Side-chain changes in a minibinder against a Collimonas DinB family protein

The target was a DinB family protein from Collimonas, possibly a single domain of it. Its site consisted largely of loops, bordered by helix and strand residues.

Target sequence: MMQSYFESLASYHVWATAKILKHVDAISEEEYRRDCGLYFASIHGTLNHMLVGERNWYARIAGENSSIAPLDAELESRRDVLGQALSAASKRWGDWLSTHPQQKYDGDLRYTRASGEHAVAPFVAVLGHIFNHATHHRGQITAALTAMGHQCPELDFIYWAIATQQTEKNQ

Starting binder, 74 residues: GRARRERLYREFLRIARRAMRELEESGSATNARARLAAQSDSFLDRLFDRYAAGNLSEAEVARFVARAVLYPDV

Here is the predicted structure of the unmutated complex.
């Protein structure tokens, strides 16, 4: 069932967000803000972009009448506040999915781009994109951490699945 | 100094314009300038600051301009 699969992706997303933020918290402020050649320059810029994307897509899916931020906006200037915001945003997908069991996955989502232009996309592709987009940018961050000489988390989806299975077996 | 920064800005603009021109000439994009302007008001300013600081090469600037033109906000 598509809903249960997306609930798994949402749960992984929370788990992976927590892990990347833990490793990001351990680096110096200079390293966190350093231009390391990423499209959004730094780990700080990339995390802000992830929050922009996540909040924009949630507003579109949940039908909230809120402003769509530009892709490179700095929504939070402080590392600790940005991390709290990312953690909170990541948890909303599981909640939304569990409270919308009648959602039609074979339909379209109509939404507005940051430019104001109207757009349409298959709903299932939008949900897939949200989680894939976050995974993509977490990959950029782990590459940056490695290049700086820091350890980074193992974020392959299967490690989440194994950890979840072990927790269920131990109950 | 100011003179060096002004020289770098002219070079930056030349790189960005060339990247946009190449996309249009190859048929990869239309209205590249408008697509780039549809980014945030500060996108080019931040990209220039990175170039001027020595954090990006000409090739990297060209790639990021091209990416911004080809892959608009979704």
């Amino acid at each position: 069932m598509m809903q249960s699969y997306f609930e798994s992706l949402a749960s992984y997303h929370v788990w992976a967000t927590a892990k990347i933020l833990k490793h990001v918290d351990a680096i110096s402020e200079e390293e966190y803000r350093r231009d390391c050649g990423l499209y959004f320059a730094s780990i700080h810029g990339t995390l802000n972009h992830m929050l922009v994307g996540e909040r924009n897509w949630y507003a579109r899916i949940a039908g909230e009448n809120s402003s769509i931020a530009p892709l490179d906006a700095e929504l939070e200037s402080r590392r600790d506040v940005l991390g709290q915001a990312l953690s909170a945003a990541s948890k909303r997908w599981g909640d939304w999915l569990s409270t919308h069991p009648q959602q039609k996955y074979d339909g379209d989502l109509r939404y507005t781009r940051a430019s104001g232009e109207h757009a349409v996309a298959p709903f299932v592709a939008v949900l897939g994109h949200i989680f894939n987009h976050a995974t993509h940018h977490r990959g950029q961050i782990t590459a940056a951490l490695t290049a700086m000489g820091h350890q980074c988390p193992e974020l392959d989806f299967i490690y989440w699945a194994i950890a979840t299975q072990q927790t269920e077996k131990n109950q | 100094g100011r003179a060096r920064r002004e020289r770098l800005y002219r070079e930056f603009l030349r790189i960005a314009r060339r990247a946009m021109r190449e996309l249009e000439e190859s048929g990869s994009a239309t209205n590249a300038r408008a697509r780039l302007a549809a980014q945030s008001d500060s996108f080019l300013d931040r990209l220039f600051d990175r170039y001027a600081a020595g954090n990006l090469s000409e090739a990297e600037v060209a790639r990021f301009v091209a990416r911004a033109v080809l892959y608009p906000d979704v």

In the starting design, binder F43, R50, N55, F64 and R67 gathered around the target loop from D35 to A41. Binder S40 and R46 met a second target loop at P70 and D72, while the terminal D73 and V74 reached target W57, L71, Y111, R113 and A114. All structures and binding outcomes were computed, not measured. Each variant was made from the running best, initially the starting design, and compared with it.

1. Following N55Y, predicted binding to the target was greatly reduced. N55, in a binder loop, had rested against target D35, and the tyrosine variant could not be placed reliably. A bulky ring may have fitted poorly beside this acidic residue.

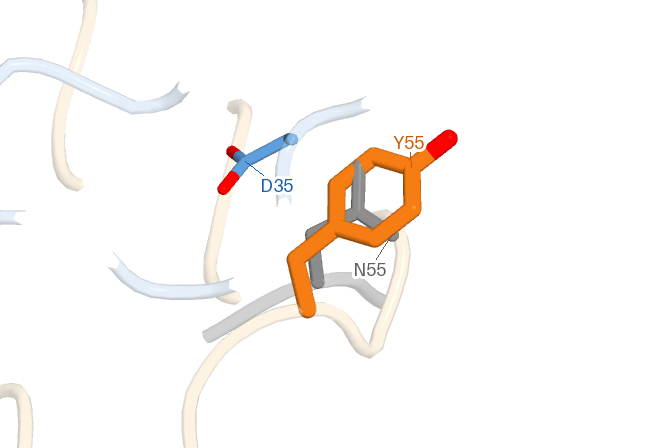
Binder change N55Y near target D35, with the old side chain in gray, the new one in orange and target residues in blue. In every panel, a dashed line is a polar contact in that particular model; the discussion ignores those that don't recur across predictions.

2. The S40V variant was predicted to engage the target far less strongly than the running best did. The binder's loop serine had touched target P70 and hydrogen-bonded to target D72. Valine cannot form that side-chain bond, a plausible cause, although no dependable complex was obtained.

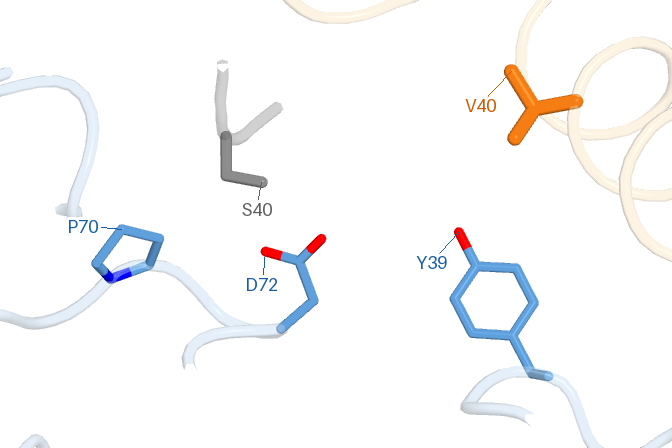
S40V laid onto the earlier pose, with target Y39, P70 and D72.

3. With S40R, modelled binding deteriorated sharply versus the running best. Arginine could in principle pair with target D72, but the binder's position became uncertain. The space that serine had occupied by target P70 and D72 was perhaps too confined for a long side chain.

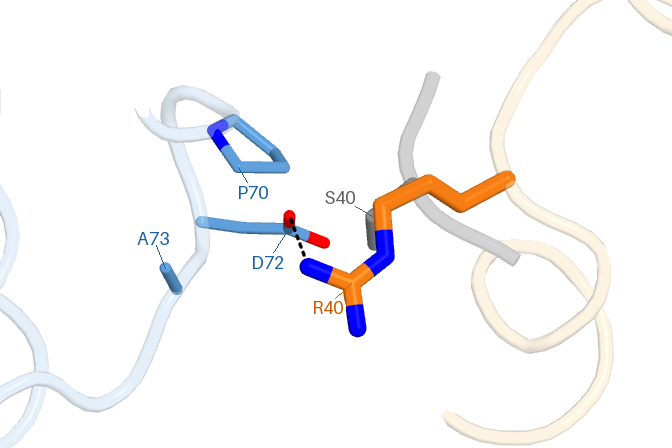
S40R beside target P70, D72 and A73.

4. Checked in silico, R67F looked like a major downgrade. R67, on binder helix 4, had lain against target Y39. Phenylalanine offered an aromatic partner for that ring, yet gave no trustworthy arrangement, suggesting that a nonpolar ring alone could not replace arginine in this design.

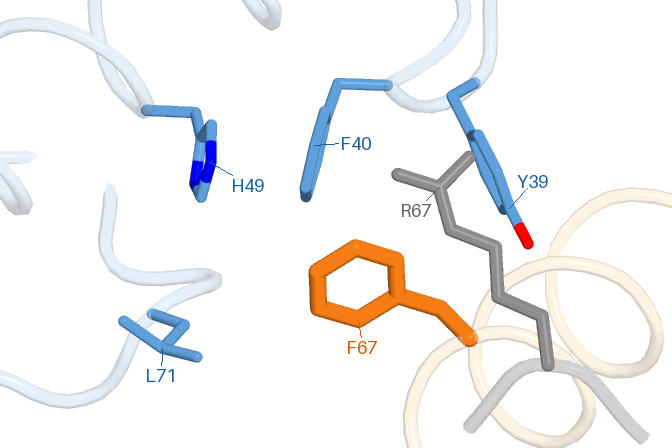
R67F with target Y39, F40, H49 and L71.

5. Following N55R/D73S, computed binding was reduced. Binder R55 kept the contact with target D35. In the binder's tail, S73 still touched target L71 but lacked the aspartate's contacts with target R113 and A114, while binder V74 gained a backbone hydrogen bond to A114. The lost contacts may have outweighed this gain, but neither change was tested alone.

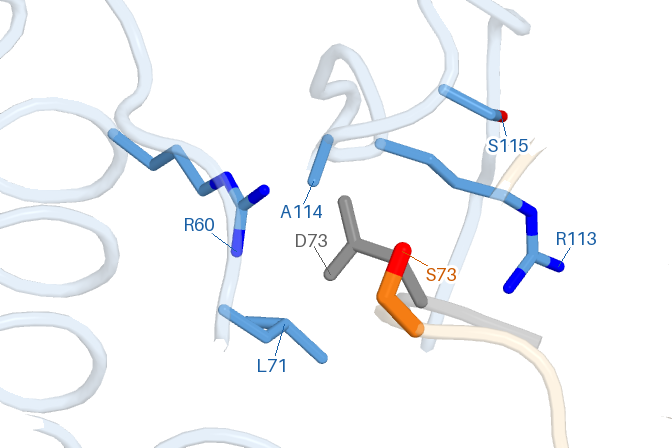
D73S among target R60, L71, R113, A114 and S115.

6. The S40N variant was expected to engage the target less strongly than the running best did. Its placement was unresolved, leaving the hydrogen bond to target D72 in doubt. The penalty was smaller than with valine or arginine, possibly because asparagine is both polar and fairly compact.

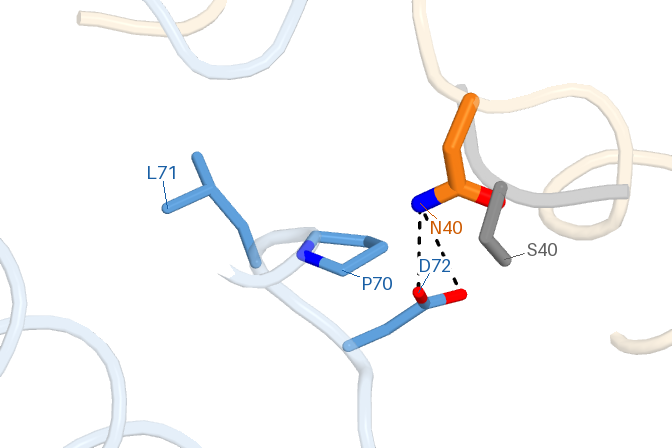
S40N next to target P70, L71 and D72.

7. With R46H, predicted binding deteriorated markedly. From binder helix 3, R46 had formed a salt bridge with target D72 and a hydrogen bond to its backbone. Histidine, shorter and mostly uncharged, probably could not supply both, and no reliable binding mode emerged.

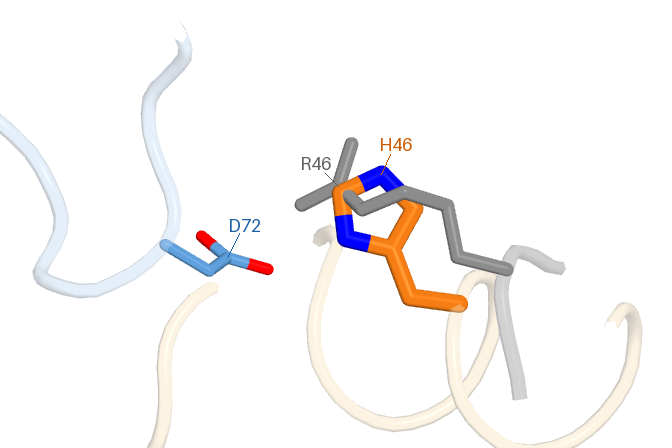
R46H and target D72.

8. In the calculations, R67V appeared to be a large step down. The variant had no well-defined position on the target. A short, branched side chain may have failed to reach target Y39 as the binder's arginine had, and valine is also less suited to a helix.

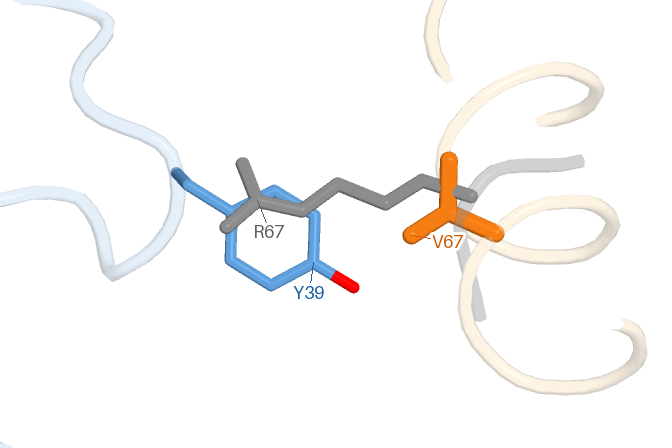
R67V and target Y39.

9. Following S40R/F64D, modelled binding was much reduced, and the geometry of the complex was uncertain. F64, on binder helix 4, had packed against target L38 and Y39, a hydrophobic surface unlikely to suit a carboxylate. S40R had already been very damaging alone, however, so the cost of F64D could not be separated.

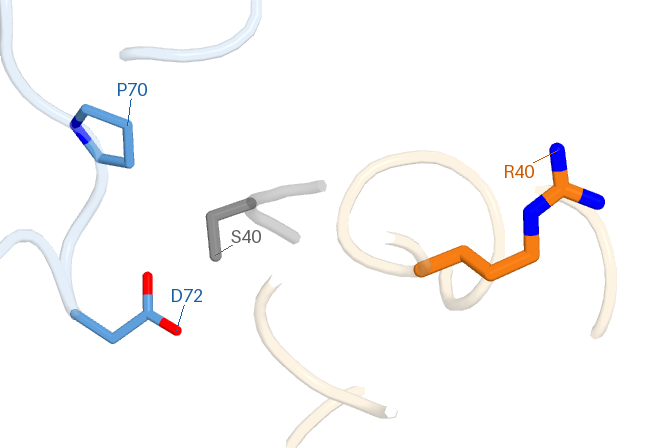
S40R from the double variant, laid onto the earlier pose by target P70 and D72.

10. The R50Y variant was predicted to engage the target far more weakly than the running best did. R50, on binder helix 3, had made a salt bridge with target D35, touched A41 and hydrogen-bonded to the backbone of target L38 and Y39. Tyrosine lacks the charge and multiple donors that this network presumably required, and the variant could not be positioned with confidence.

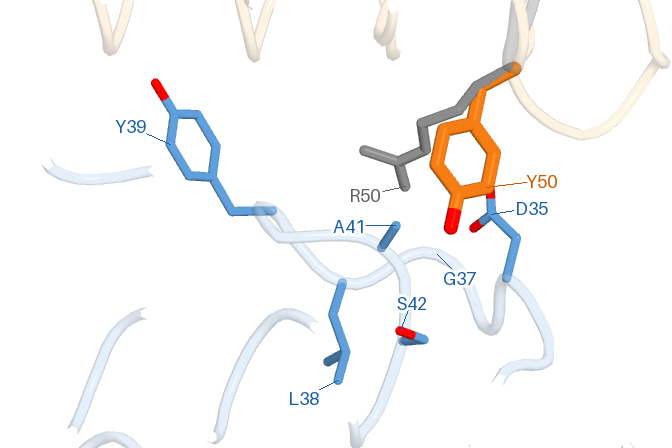
R50Y laid onto the earlier pose, with target D35, G37, L38, Y39, A41 and S42.

11. With V74S, computed binding improved over the running best. The binder's terminal valine had leaned on target W57, its backbone bonded to target Y111. In a shifted pose, S74 hydrogen-bonded to target H49 and H133, touched L71, and bonded through its backbone to W57 and H129. Binder A37 and A38 gained contacts with target S115 and L71, respectively, while binder D73 lost those with L71 and A114. A small hydroxyl apparently suited the polar histidine cluster, and the change was carried forward.

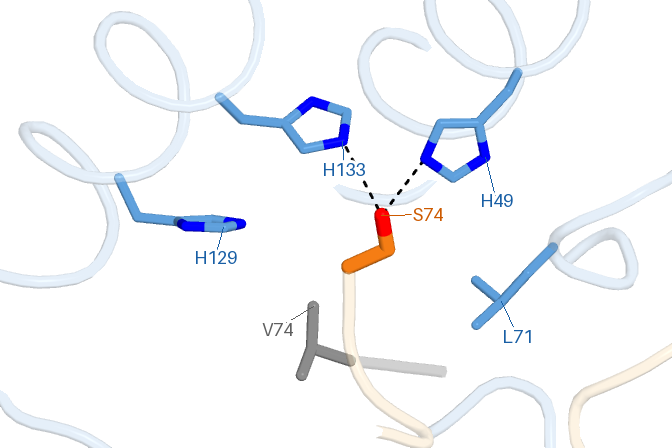
V74S, with the old binder laid onto the new pose, among target H49, L71, H129 and H133.

12. Checked in silico, S74L looked like a severe downgrade and yielded no credible complex. Leucine removed the hydroxyl that had bonded to target H49 and H133 and may also have crowded them. Both aliphatic residues examined at this position thus ranked below serine.

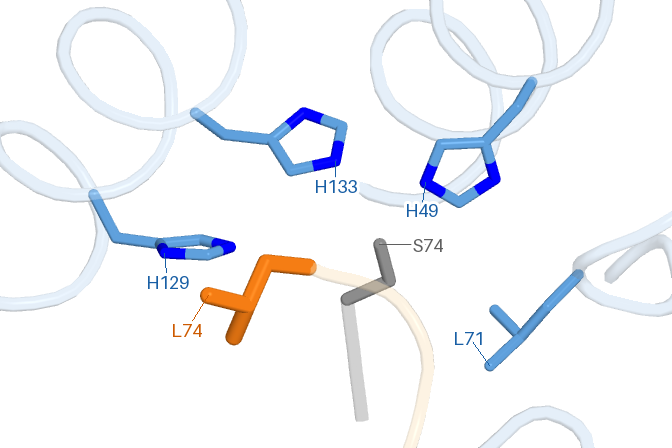
S74L laid onto the earlier pose, with target H49, L71, H129 and H133.

13. Following R67Y/P72Q, predicted binding was enhanced, and both changes were kept. Binder Y67 preserved the packing against target Y39. In the tail, P72 had only grazed target L71, whereas Q72 lay against target R113. That contact, the release of proline's backbone constraint or the new ring could each have helped. Because the background also differed, the contrast with R67F could not be assigned to the tyrosine hydroxyl.

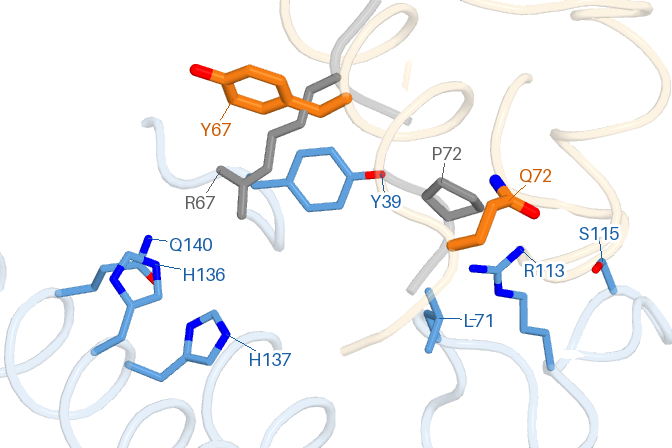
R67Y/P72Q with target Y39, L71, R113, S115, H136, H137 and Q140.

14. The D73W variant was modelled as engaging the target much less strongly than the running best did. By this stage, binder D73 hydrogen-bonded to target Y111 and formed a salt bridge with target R113. Tryptophan retained only packing against R113. Binder A37 also lost its contact with target S115, and binder A38 and S40 lost backbone hydrogen bonds to target L71 and D72, suggesting that the disturbance spread beyond the tail.

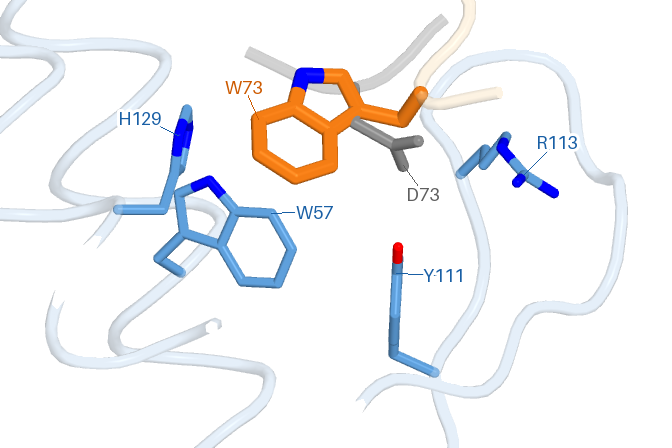
D73W among target W57, Y111, R113 and H129.

15. With Q39Y, expected binding improved, and the variant became the running best. The binder's loop glutamine had merely brushed target Y39, P70, L71 and D72. The new tyrosine hydrogen-bonded to target Y39 and packed against it, L71 and D72. Bridging the two target loops seemed to outweigh the loss of contact between binder F43 and target Y39.

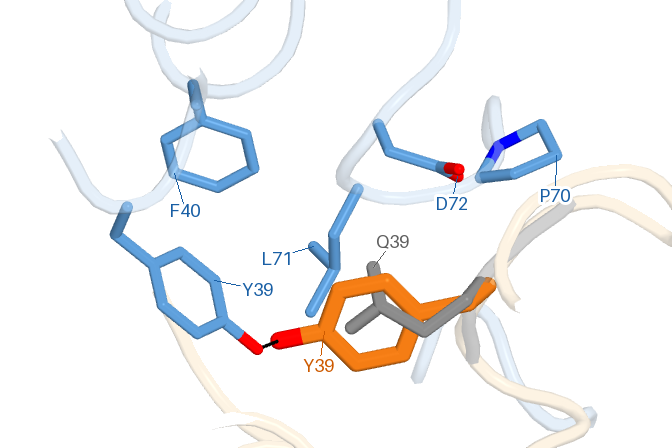
Binder Q39Y with target Y39, F40, P70, L71 and D72.

16. Assessed computationally, Y67W/Y71W looked about equal to the running best and was not retained. Binder W67 lay against target Y39 as tyrosine had, and binder position 71 remained only marginally in contact with target L71. The larger rings appeared to be tolerated without finding new partners.

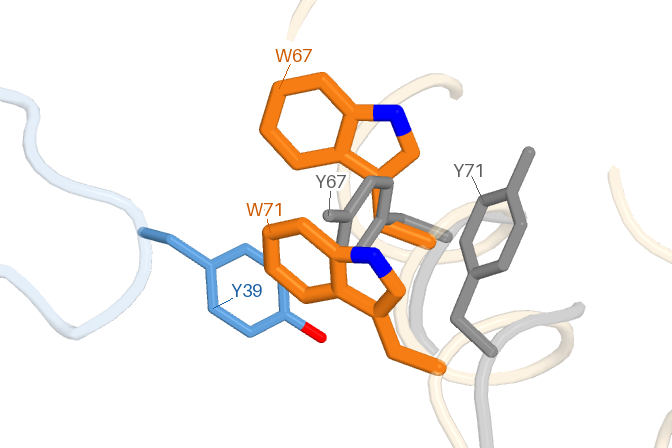
Y67W/Y71W with target Y39.

17. Following S40D/F64L, predicted binding was greatly reduced, and the variant had no dependable placement. Aspartate at binder position 40 would bring a negative charge beside target D72, while leucine at position 64 would offer less surface to target L38 and Y39. Either change, or both, could have been responsible.

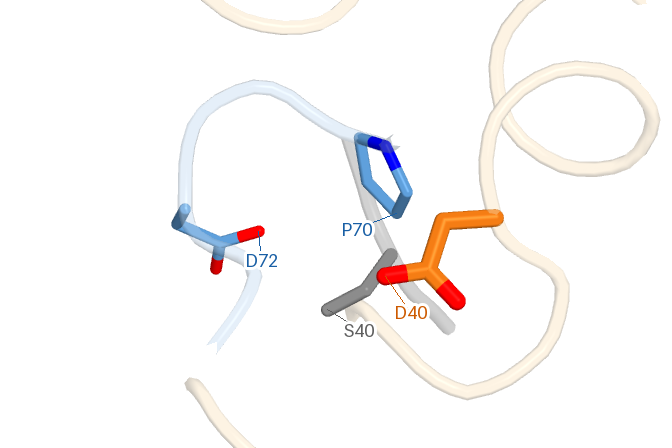
S40D beside target P70 and D72.

The best design overall was variant 15, which carried Q39Y/R67Y/P72Q/V74S and ranked far above the start in predicted binding, with a confidently modelled interface.

Final binder sequence: GRARRERLYREFLRIARRAMRELEESGSATNARARLAAYSDSFLDRLFDRYAAGNLSEAEVARFVAYAVLYQDS

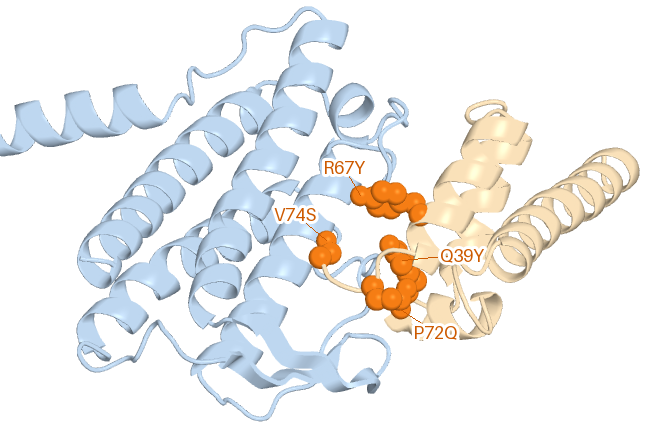
The final complex, with the target in pale blue, the binder in pale orange and side chains that differ from the start as orange spheres.

The predictions favored a binder that held both target loops and placed a polar tail at the histidines. At the loops, this meant arginines at binder positions 46 and 50 to pair with target D72 and D35, a small hydroxyl at 40, and a bridging tyrosine at 39. Binder N55 and F64 were best retained, although F64 was never changed alone. Binder position 67 accepted arginine, tyrosine or tryptophan against target Y39, all large side chains with a polar group, though the latter two were tested only in paired changes. In the tail, the predictions favored serine at 74 for target H49 and H133, aspartate at 73 for target Y111 and R113, and possibly glutamine at 72. They argued against enlarging binder S40, replacing R46 or R50 with a ring, using a purely nonpolar residue at 67, or adding hydrophobic bulk at 55, 73 or 74.